The starting design is an 85-residue helical minibinder set against an archaeal methyltransferase type 11 domain-containing protein. The structures are computed, and every gain or loss of binding described here is likewise a prediction rather than a measurement.

Target sequence: MILDVGCGANPRGDINTDFSLNELETDRTHLKVKLDVRSSVTNLPFPDNSFGTVFANGLLHHIPRIKPAINEMIRVASDTVFGYEPHRLNWLIRRHHHYHYHYGFKKKDLYEIFRANPKVSNVQIHYVFDVAKKIPNITLQYFLLLKKEF

Starting binder: MSYADYLARALIDEYGDELTPEGRRILERAFANPESAEEVLEALYRVIPRWRRLAARMSEENRRELAEVFRELLSEEPGPELAAA

Predicted starting complex, target first:
């Protein structure tokens, strides 16, 4: 069972959550996108190990305190956590005008946060570099493998 | 095939309308046997105007960060999509 945290208008999990309905609506008449649960990622309303996999796409750069959010995603996952976040260089490369709490991340900084959680057995972070676009896009793809005895 | 070869092909496909025949050769040579990420990036900045303008906006620290990204990409094995080629 897959939890999508901060699914936006593109839900990809068996259970999909977000905390802002106004940013999720793409059509004022009636949205085809449904939220199963509205929740803050820093306080997910699920027991420990409720989902085999927890997924987050472009979530953490919107969260002021990413460590509590990461710890909650890990807490509710039994097997894996995976997601995508923008690289820090994207703010300069893409010249975004949107306000974010974080302008992307460095690989090392995310790695240290992930590895610090005692439930995490393996951390993999890969660069995904979209060189095919007129404006390059560097994304960090992360995979957290979780310890089975938790 | 190396991930460097993949990157060179993708850049030529995307920016081909901005490349001269000489610029294409420079790019291909730099990626075929990369001595360093910095050397590859300097070739990229030299031959693609959009990348050159981007480089002009980067601090020395930003340039070092991009070189770190490229160094890891150039040293990685190809992704699944490249393994099928």

The binder's helix 1 lies along the target's stretch from Val131 to Lys134. Helix 4 reaches Leu92, Ile93, Phe129 and Pro136, while helix 5 covers Leu89, Tyr127, Phe129 and Ile138 and forms salt bridges with Lys106 and Lys107. Each design below is built on and compared with the reference, the best design up to that point. Substitutions always refer to the binder.

## Design 1: Y15F/L54A

The binder's Tyr15 hydrogen-bonds to the backbone of the target's Lys133, and its Leu54 rests against Ile93. Changing both is predicted to weaken binding. The variant has no reliable placement on the target, so the cause is uncertain: the lost hydroxyl, the smaller hydrophobic side chain or both could matter.

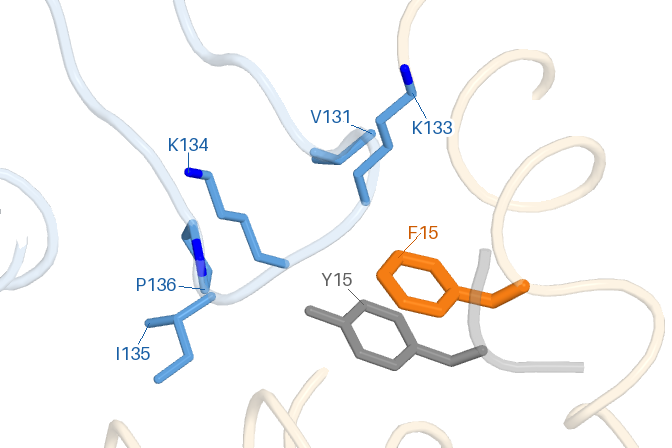
Y15F near the target's Lys133 and Lys134, with the old side chain gray, the new one orange and target residues blue. The close-ups each come from a single predicted structure, whose polar contacts are dashed; the description keeps to bonds found in a majority of the models.

## Design 2: W51V/R57Q

Trp51 lies against the target's Phe129 and Pro136. Arg57 hydrogen-bonds to the backbone of the target's Leu92 and touches Arg95, despite their like charges. Predicted affinity is lower with this pair, and the binding position becomes uncertain. Valine probably cannot cover the surface a tryptophan does, though the shorter glutamine may share the blame.

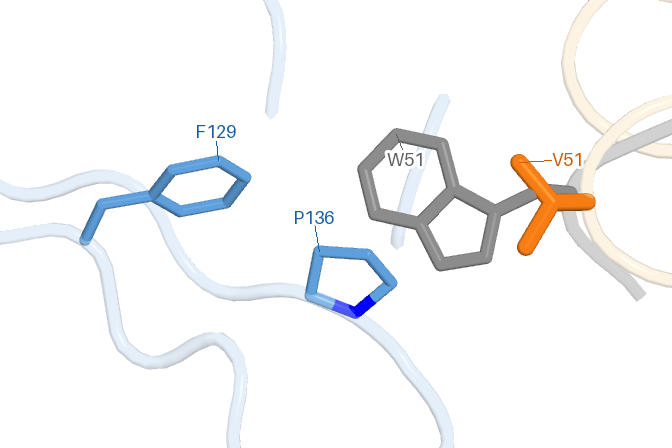
W51V laid onto the earlier design's pose, beside the target's Phe129 and Pro136.

## Design 3: E14I

Glu14 touches the target's Ala132, Lys133 and Lys134, with a hydrogen bond to the Lys134 backbone. Isoleucine here is predicted to boost binding greatly, and this design becomes the reference.

Ile14 sits against Val131 and Lys134. The binder also shifts, bringing its Arg57 and Met58 against the target's Leu92. A branched hydrocarbon likely suits the valine and the nonpolar stem of the lysine better than a carboxylate does.

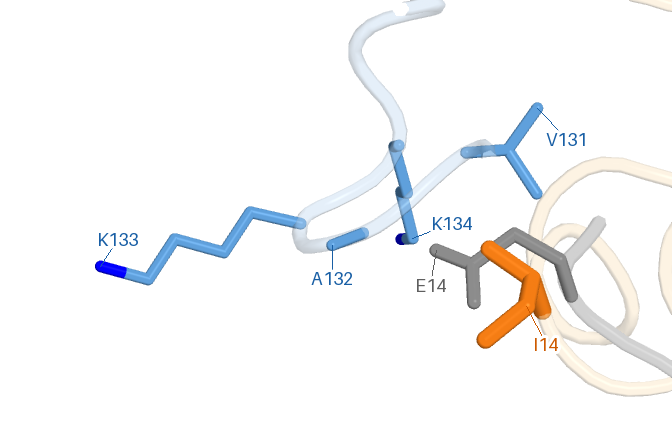
E14I with the target's Val131, Ala132, Lys133 and Lys134.

## Design 4: N62E/L73I

In the reference, Asn62 nestles against the target's Leu89 and Leu92, and Leu73 meets Phe129. Together, the substitutions are expected to reduce affinity sharply.

Ile73 adds contact with Tyr127, but Glu62 keeps only Leu89. The binder also loses its Glu18 salt bridge and Arg50 contact with Lys134, along with the hydrogen bond from Arg57 to Leu92. A charge beside the leucines is the likelier culprit, although this pair alone cannot show it.

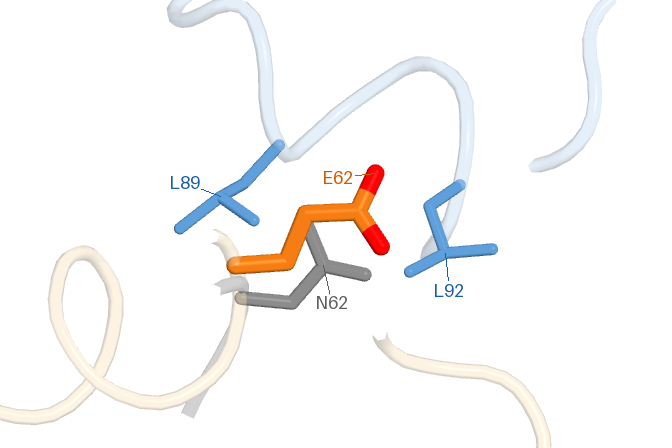
N62E beside the target's Leu89 and Leu92.

## Design 5: E68F

Glu68 only grazes the target's Tyr127. With phenylalanine in its place, predicted binding is greatly reduced. One might expect the aromatic rings to pair up, but no dependable complex emerges, and the contacts do not explain the loss.

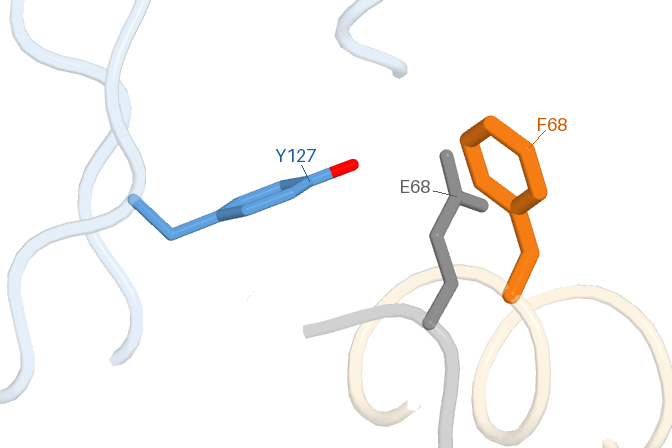
E68F next to the target's Tyr127.

## Design 6: L54M/E68A

This design replaces Leu54, which touches the target's Ile93, and Glu68, at the fringe of Tyr127. Predicted binding is essentially unchanged, so the reference stays.

Met54 keeps the Ile93 contact, and Ala68 still just brushes Tyr127. The binder's Glu65 trades its Lys106 salt bridge for a hydrogen bond to His87, and Arg57 loses some contact with Leu92. Methionine seems a fair stand-in for leucine, and the glutamate at 68 appears dispensable here.

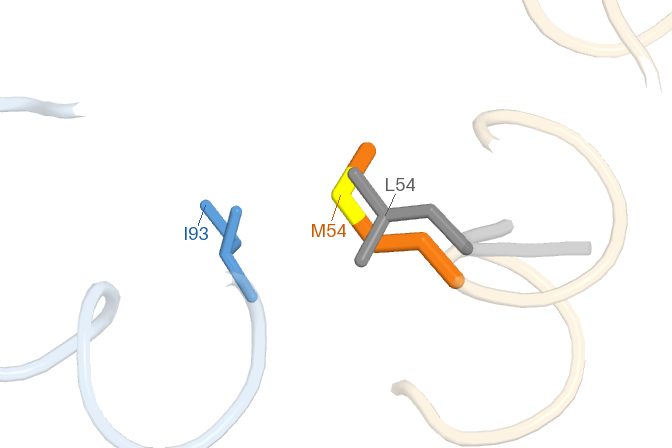
L54M beside the target's Ile93.

## Design 7: N62E

Asn62, the neighbor of the target's Leu89 and Leu92, now changes by itself. The substitution is predicted to diminish binding severely.

Glu62 hardly reaches either leucine, and the binder shifts. Its Leu11 moves from Val131 to Phe129, while its Tyr15 and Glu18 lose contacts with Lys134. Shielding a carboxylate from water against hydrophobic side chains is costly, which probably explains the retreat and could also account for design 4.

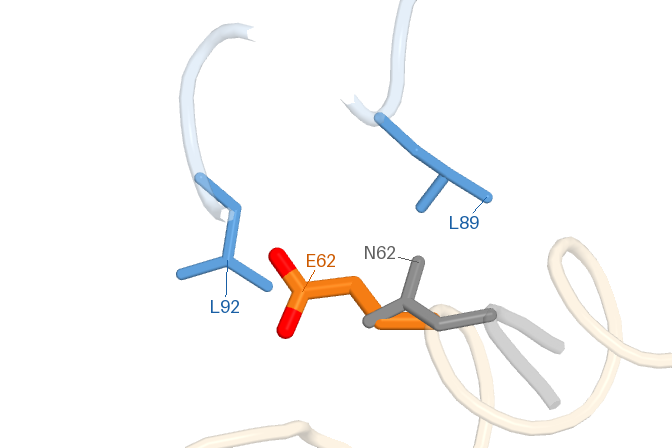
N62E with the target's Leu89 and Leu92.

## Design 8: A10K/L73I

Ala10 has no consistent contact with the target, while Leu73 leans on Phe129. Predicted affinity is higher with both replaced, and the pair is carried into the new reference.

Lys10 forms a salt bridge with the target's Asp130, and Ile73 spans Tyr127 and Phe129. The binder's Glu68 settles against Tyr127 as Leu11 eases away from Val131. Both the new charge pairing and the wider aromatic contact are plausible benefits, and their shares cannot be separated.

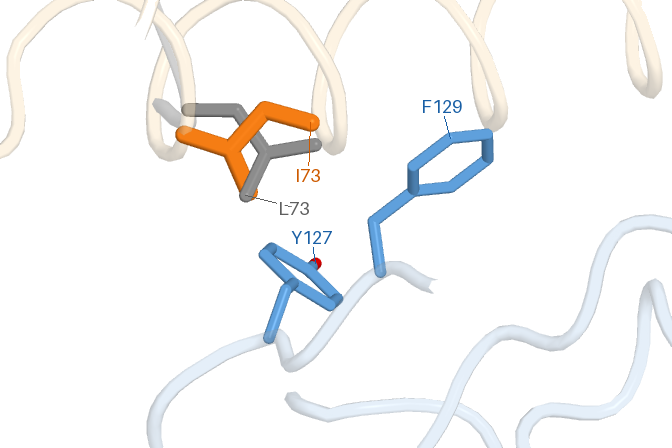
L73I against the target's Tyr127 and Phe129.

## Design 9: E61M/E65V

Glu61 and Glu65 both form salt bridges with the target's Lys106, and Glu65 also touches Leu89. Making both hydrophobic is predicted to weaken binding substantially.

Met61 finds no stable partner, Val65 only skims Leu89, and the binder shifts, with Glu68 leaving Tyr127. The likely problem is that Lys106 loses its acidic partners and little new packing compensates.

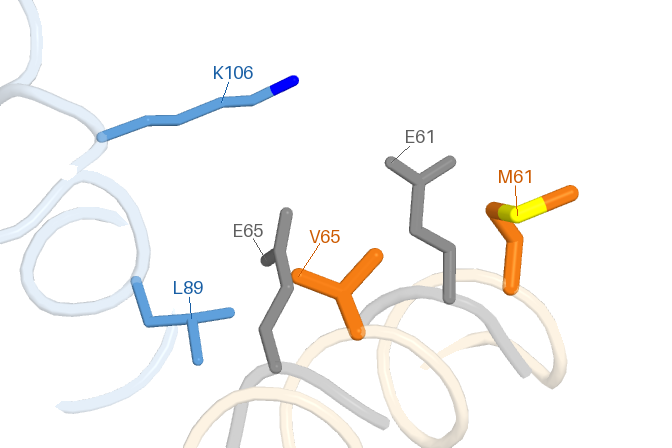
E61M and E65V near the target's Leu89 and Lys106.

## Design 10: V69H

Val69 fits against the target's Tyr127 and Ile138. Histidine at this position leaves predicted affinity far lower. The complex cannot be modelled with confidence, but a larger, polar ring plausibly fits poorly in this hydrophobic spot.

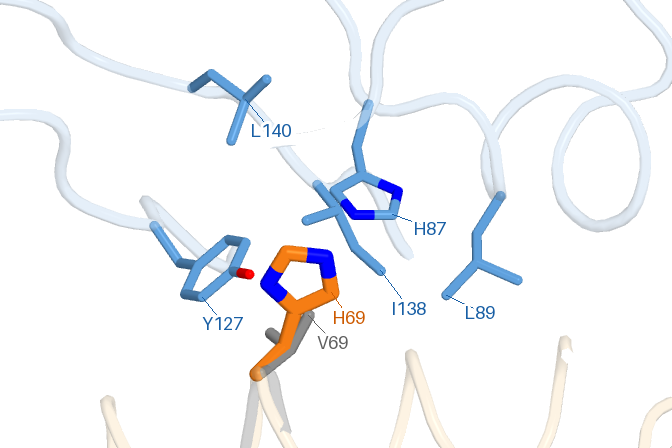
V69H laid onto the earlier design's pose, among the target's His87, Leu89, Tyr127, Ile138 and Leu140.

## Design 11: L11F/R50V

Leu11 is now only in glancing contact with the target's Val131, and Arg50 lies along Lys134. These substitutions are expected to reduce affinity considerably.

Phe11 reaches both Phe129 and Val131, but Val50 scarcely meets Lys134, and Glu68 comes off Tyr127. The new aromatic contacts do not guarantee a gain: losing the long arginine may outweigh them, or the ring itself may disturb the fit.

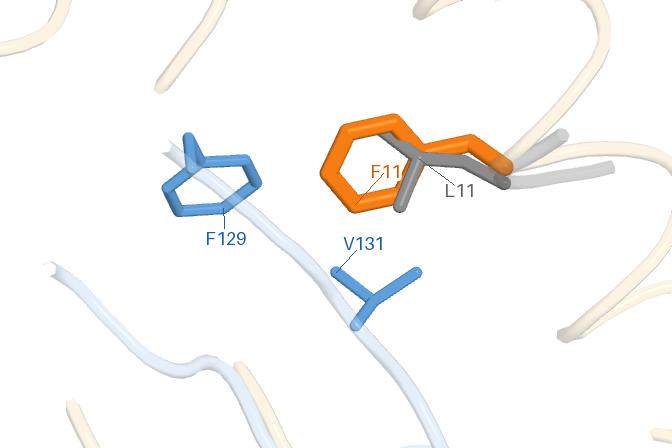
L11F beside the target's Phe129 and Val131.

## Design 12: L7K/V69E

Leu7 rests on the target's Phe129, and Val69 on Tyr127 and Ile138. With charged residues at both sites, predicted binding is strongly reduced. No convincing arrangement of the two proteins results. Each substitution puts a charge where a hydrocarbon met a largely nonpolar surface, so either could be responsible.

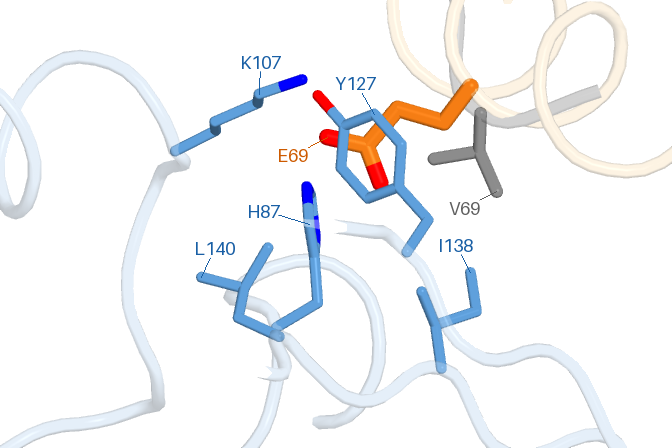
V69E laid onto the earlier design's pose, near the target's His87, Lys107, Tyr127 and Ile138.

## Design 13: E65N/L66M

Glu65 pairs with the target's Lys106, and both it and Leu66 touch Leu89. The double substitution is predicted to diminish binding by a wide margin.

Asn65 keeps Leu89 but lacks the salt bridge, while Met66 touches Leu89 and Ile138. The binder's Leu54 and Val69 pick up Leu92 and His87, respectively, and Glu68 loses Tyr127. As in design 9, removing the charge at 65 is a reasonable suspect, though again it is not the only change.

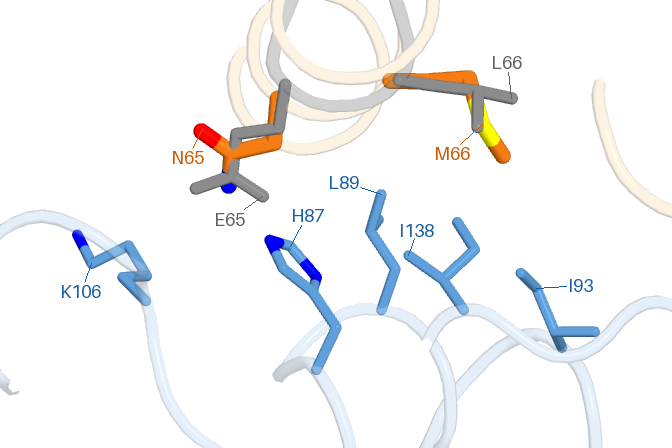
E65N and L66M with the target's His87, Leu89, Ile93, Lys106 and Ile138.

## Design 14: R50K

Arg50 runs alongside the target's Lys134. Swapping it for lysine preserves the charge and is predicted to weaken binding. Lys50 still touches Lys134 and even adds a hydrogen bond to its backbone, so the contacts offer no clear reason for the decline.

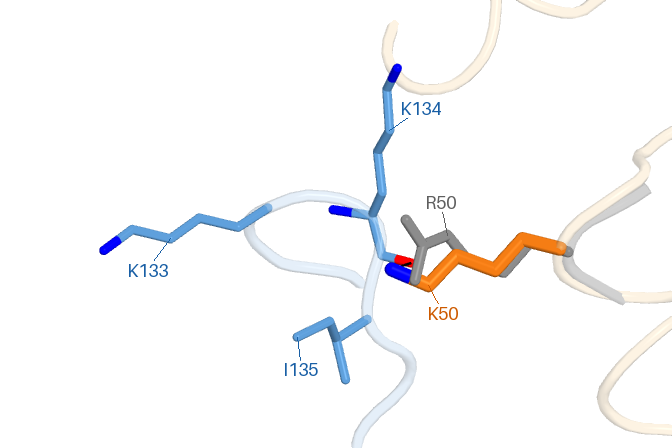
R50K near the target's Lys133, Lys134 and Ile135.

## Design 15: L7Y/Y15V

Leu7 contacts the target's Phe129. Tyr15, in the current reference, lies against Val131 and Lys134 and hydrogen-bonds to the Lys134 backbone. Predicted affinity is much lower after both change, and the binder's placement is unresolved. Valine has neither the reach nor the hydroxyl of tyrosine, and the bulkier residue at 7 might add crowding.

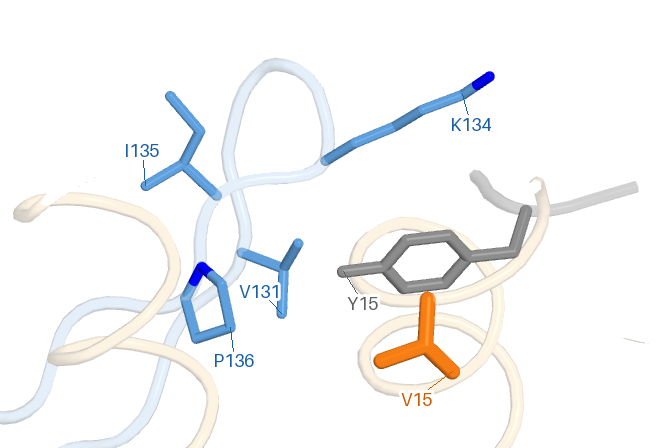
Y15V laid onto the earlier design's pose, beside the target's Val131, Lys134, Ile135 and Pro136.

## Design 16: Y15H

Here only Tyr15 changes, the residue that touches the target's Val131 and bonds to the backbone of Lys134. Histidine is expected to reduce affinity markedly.

His15 retains contact with Lys134 but loses Val131 and the hydrogen bond. Along helix 1, Leu7 and Leu11 gain Val131, Ile14 trades it for Ala132, and Lys10 parts from Asp130. Tyrosine's length and hydroxyl together seem to hold this helix in place, consistent with designs 1 and 15.

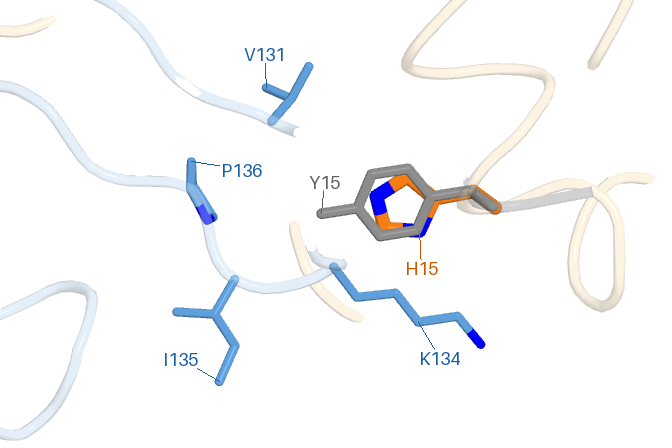
Y15H with the target's Val131, Lys134, Ile135 and Pro136.

## Design 17: V69A

Alanine takes the place of Val69, which contacts the target's Tyr127 and Ile138. Predicted binding is heavily reduced.

Ala69 touches Tyr127 but falls short of Ile138, and the binder shifts, drawing Glu68 away from Tyr127. Taken with the histidine and glutamate variants, this suggests a site that needs a nonpolar side chain of about valine's size.

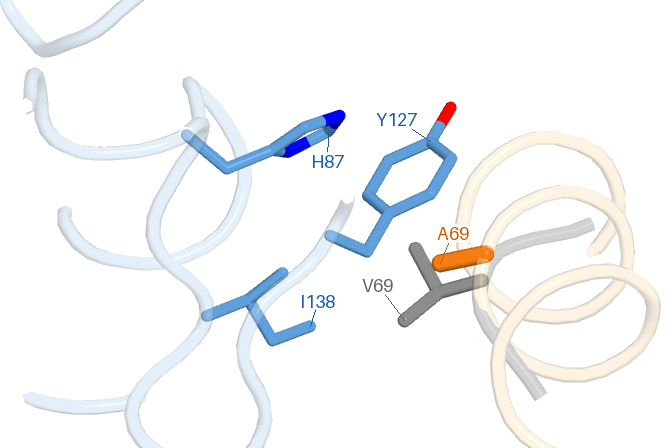
V69A among the target's His87, Tyr127 and Ile138.

## Design 18: Y3R/E65D

Tyr3 hydrogen-bonds to the backbone of the target's Phe129, while Glu65 touches Leu89 and pairs with Lys106. This combination is predicted to strengthen binding, and it becomes the reference.

Arg3 has no lasting contact with the target, whereas Asp65 keeps both Leu89 and the salt bridge. The binder's Leu54 gains Leu92, and its Glu72 adds a hydrogen bond to the Tyr127 backbone. The shorter acid may let helix 5 sit more snugly, but an indirect effect of Arg3 cannot be excluded.

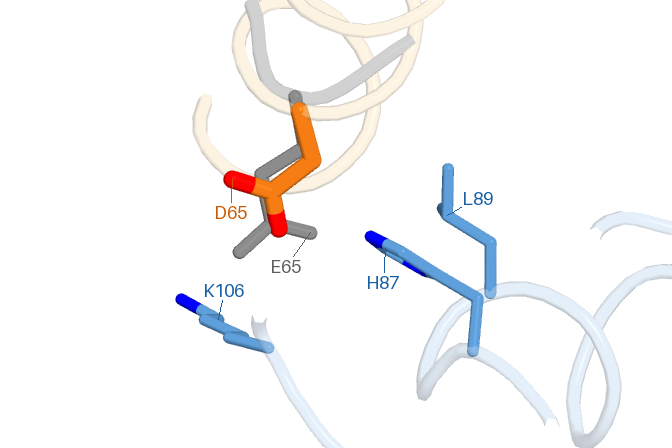
E65D near the target's His87, Leu89 and Lys106.

## What the target asks of a binder

The best design overall is design 18, carrying Y3R/A10K/E14I/E65D/L73I. Its modelled interface is confident, and its predicted affinity is far higher than that of the starting design.

Final binder: MSRADYLARKLIDIYGDELTPEGRRILERAFANPESAEEVLEALYRVIPRWRRLAARMSEENRRDLAEVFREILSEEPGPELAAA

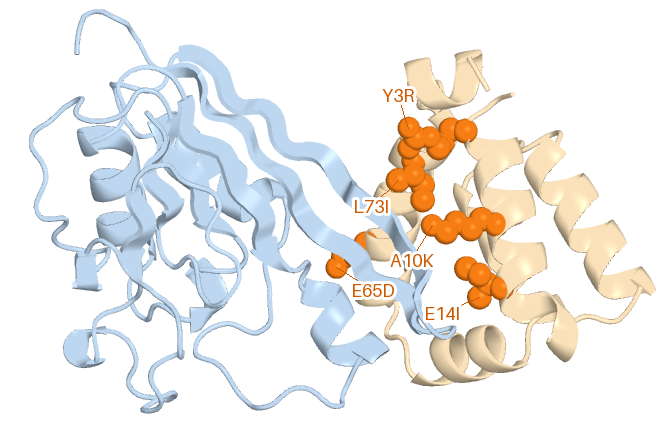
The final complex, with the target pale blue, the binder pale orange and side chains that differ from the start as orange spheres.

Around the target's Val131 and Lys134, the predictions favor isoleucine at binder position 14, tyrosine at 15 and arginine at 50, each supported by a single substitution. The binder's Asp17 and Glu18 supply salt bridges to Lys134, and its Lys10 pairs with Asp130.

Across the target's Tyr127, Phe129, Pro136 and Ile138, they favor well-fitted hydrophobic side chains. The clearest case is the binder's Val69, with Leu7, Trp51, Phe70 and Ile73 completing the cover. The target's Leu89, Leu92 and Ile93 are met by nonpolar residues at 54, 58 and 66 and a neutral asparagine at 62. Acids at 61, 65 and 72 complement the target's Lys106 and Lys107, although the evidence for 61 and 65 comes from paired substitutions.

The predictions argue against a negative charge at 62, phenylalanine at 68, a smaller or polar residue at 69, and replacing Tyr15. They also caution against giving up a salt bridge or a well-seated side chain for the sake of extra hydrophobic contact.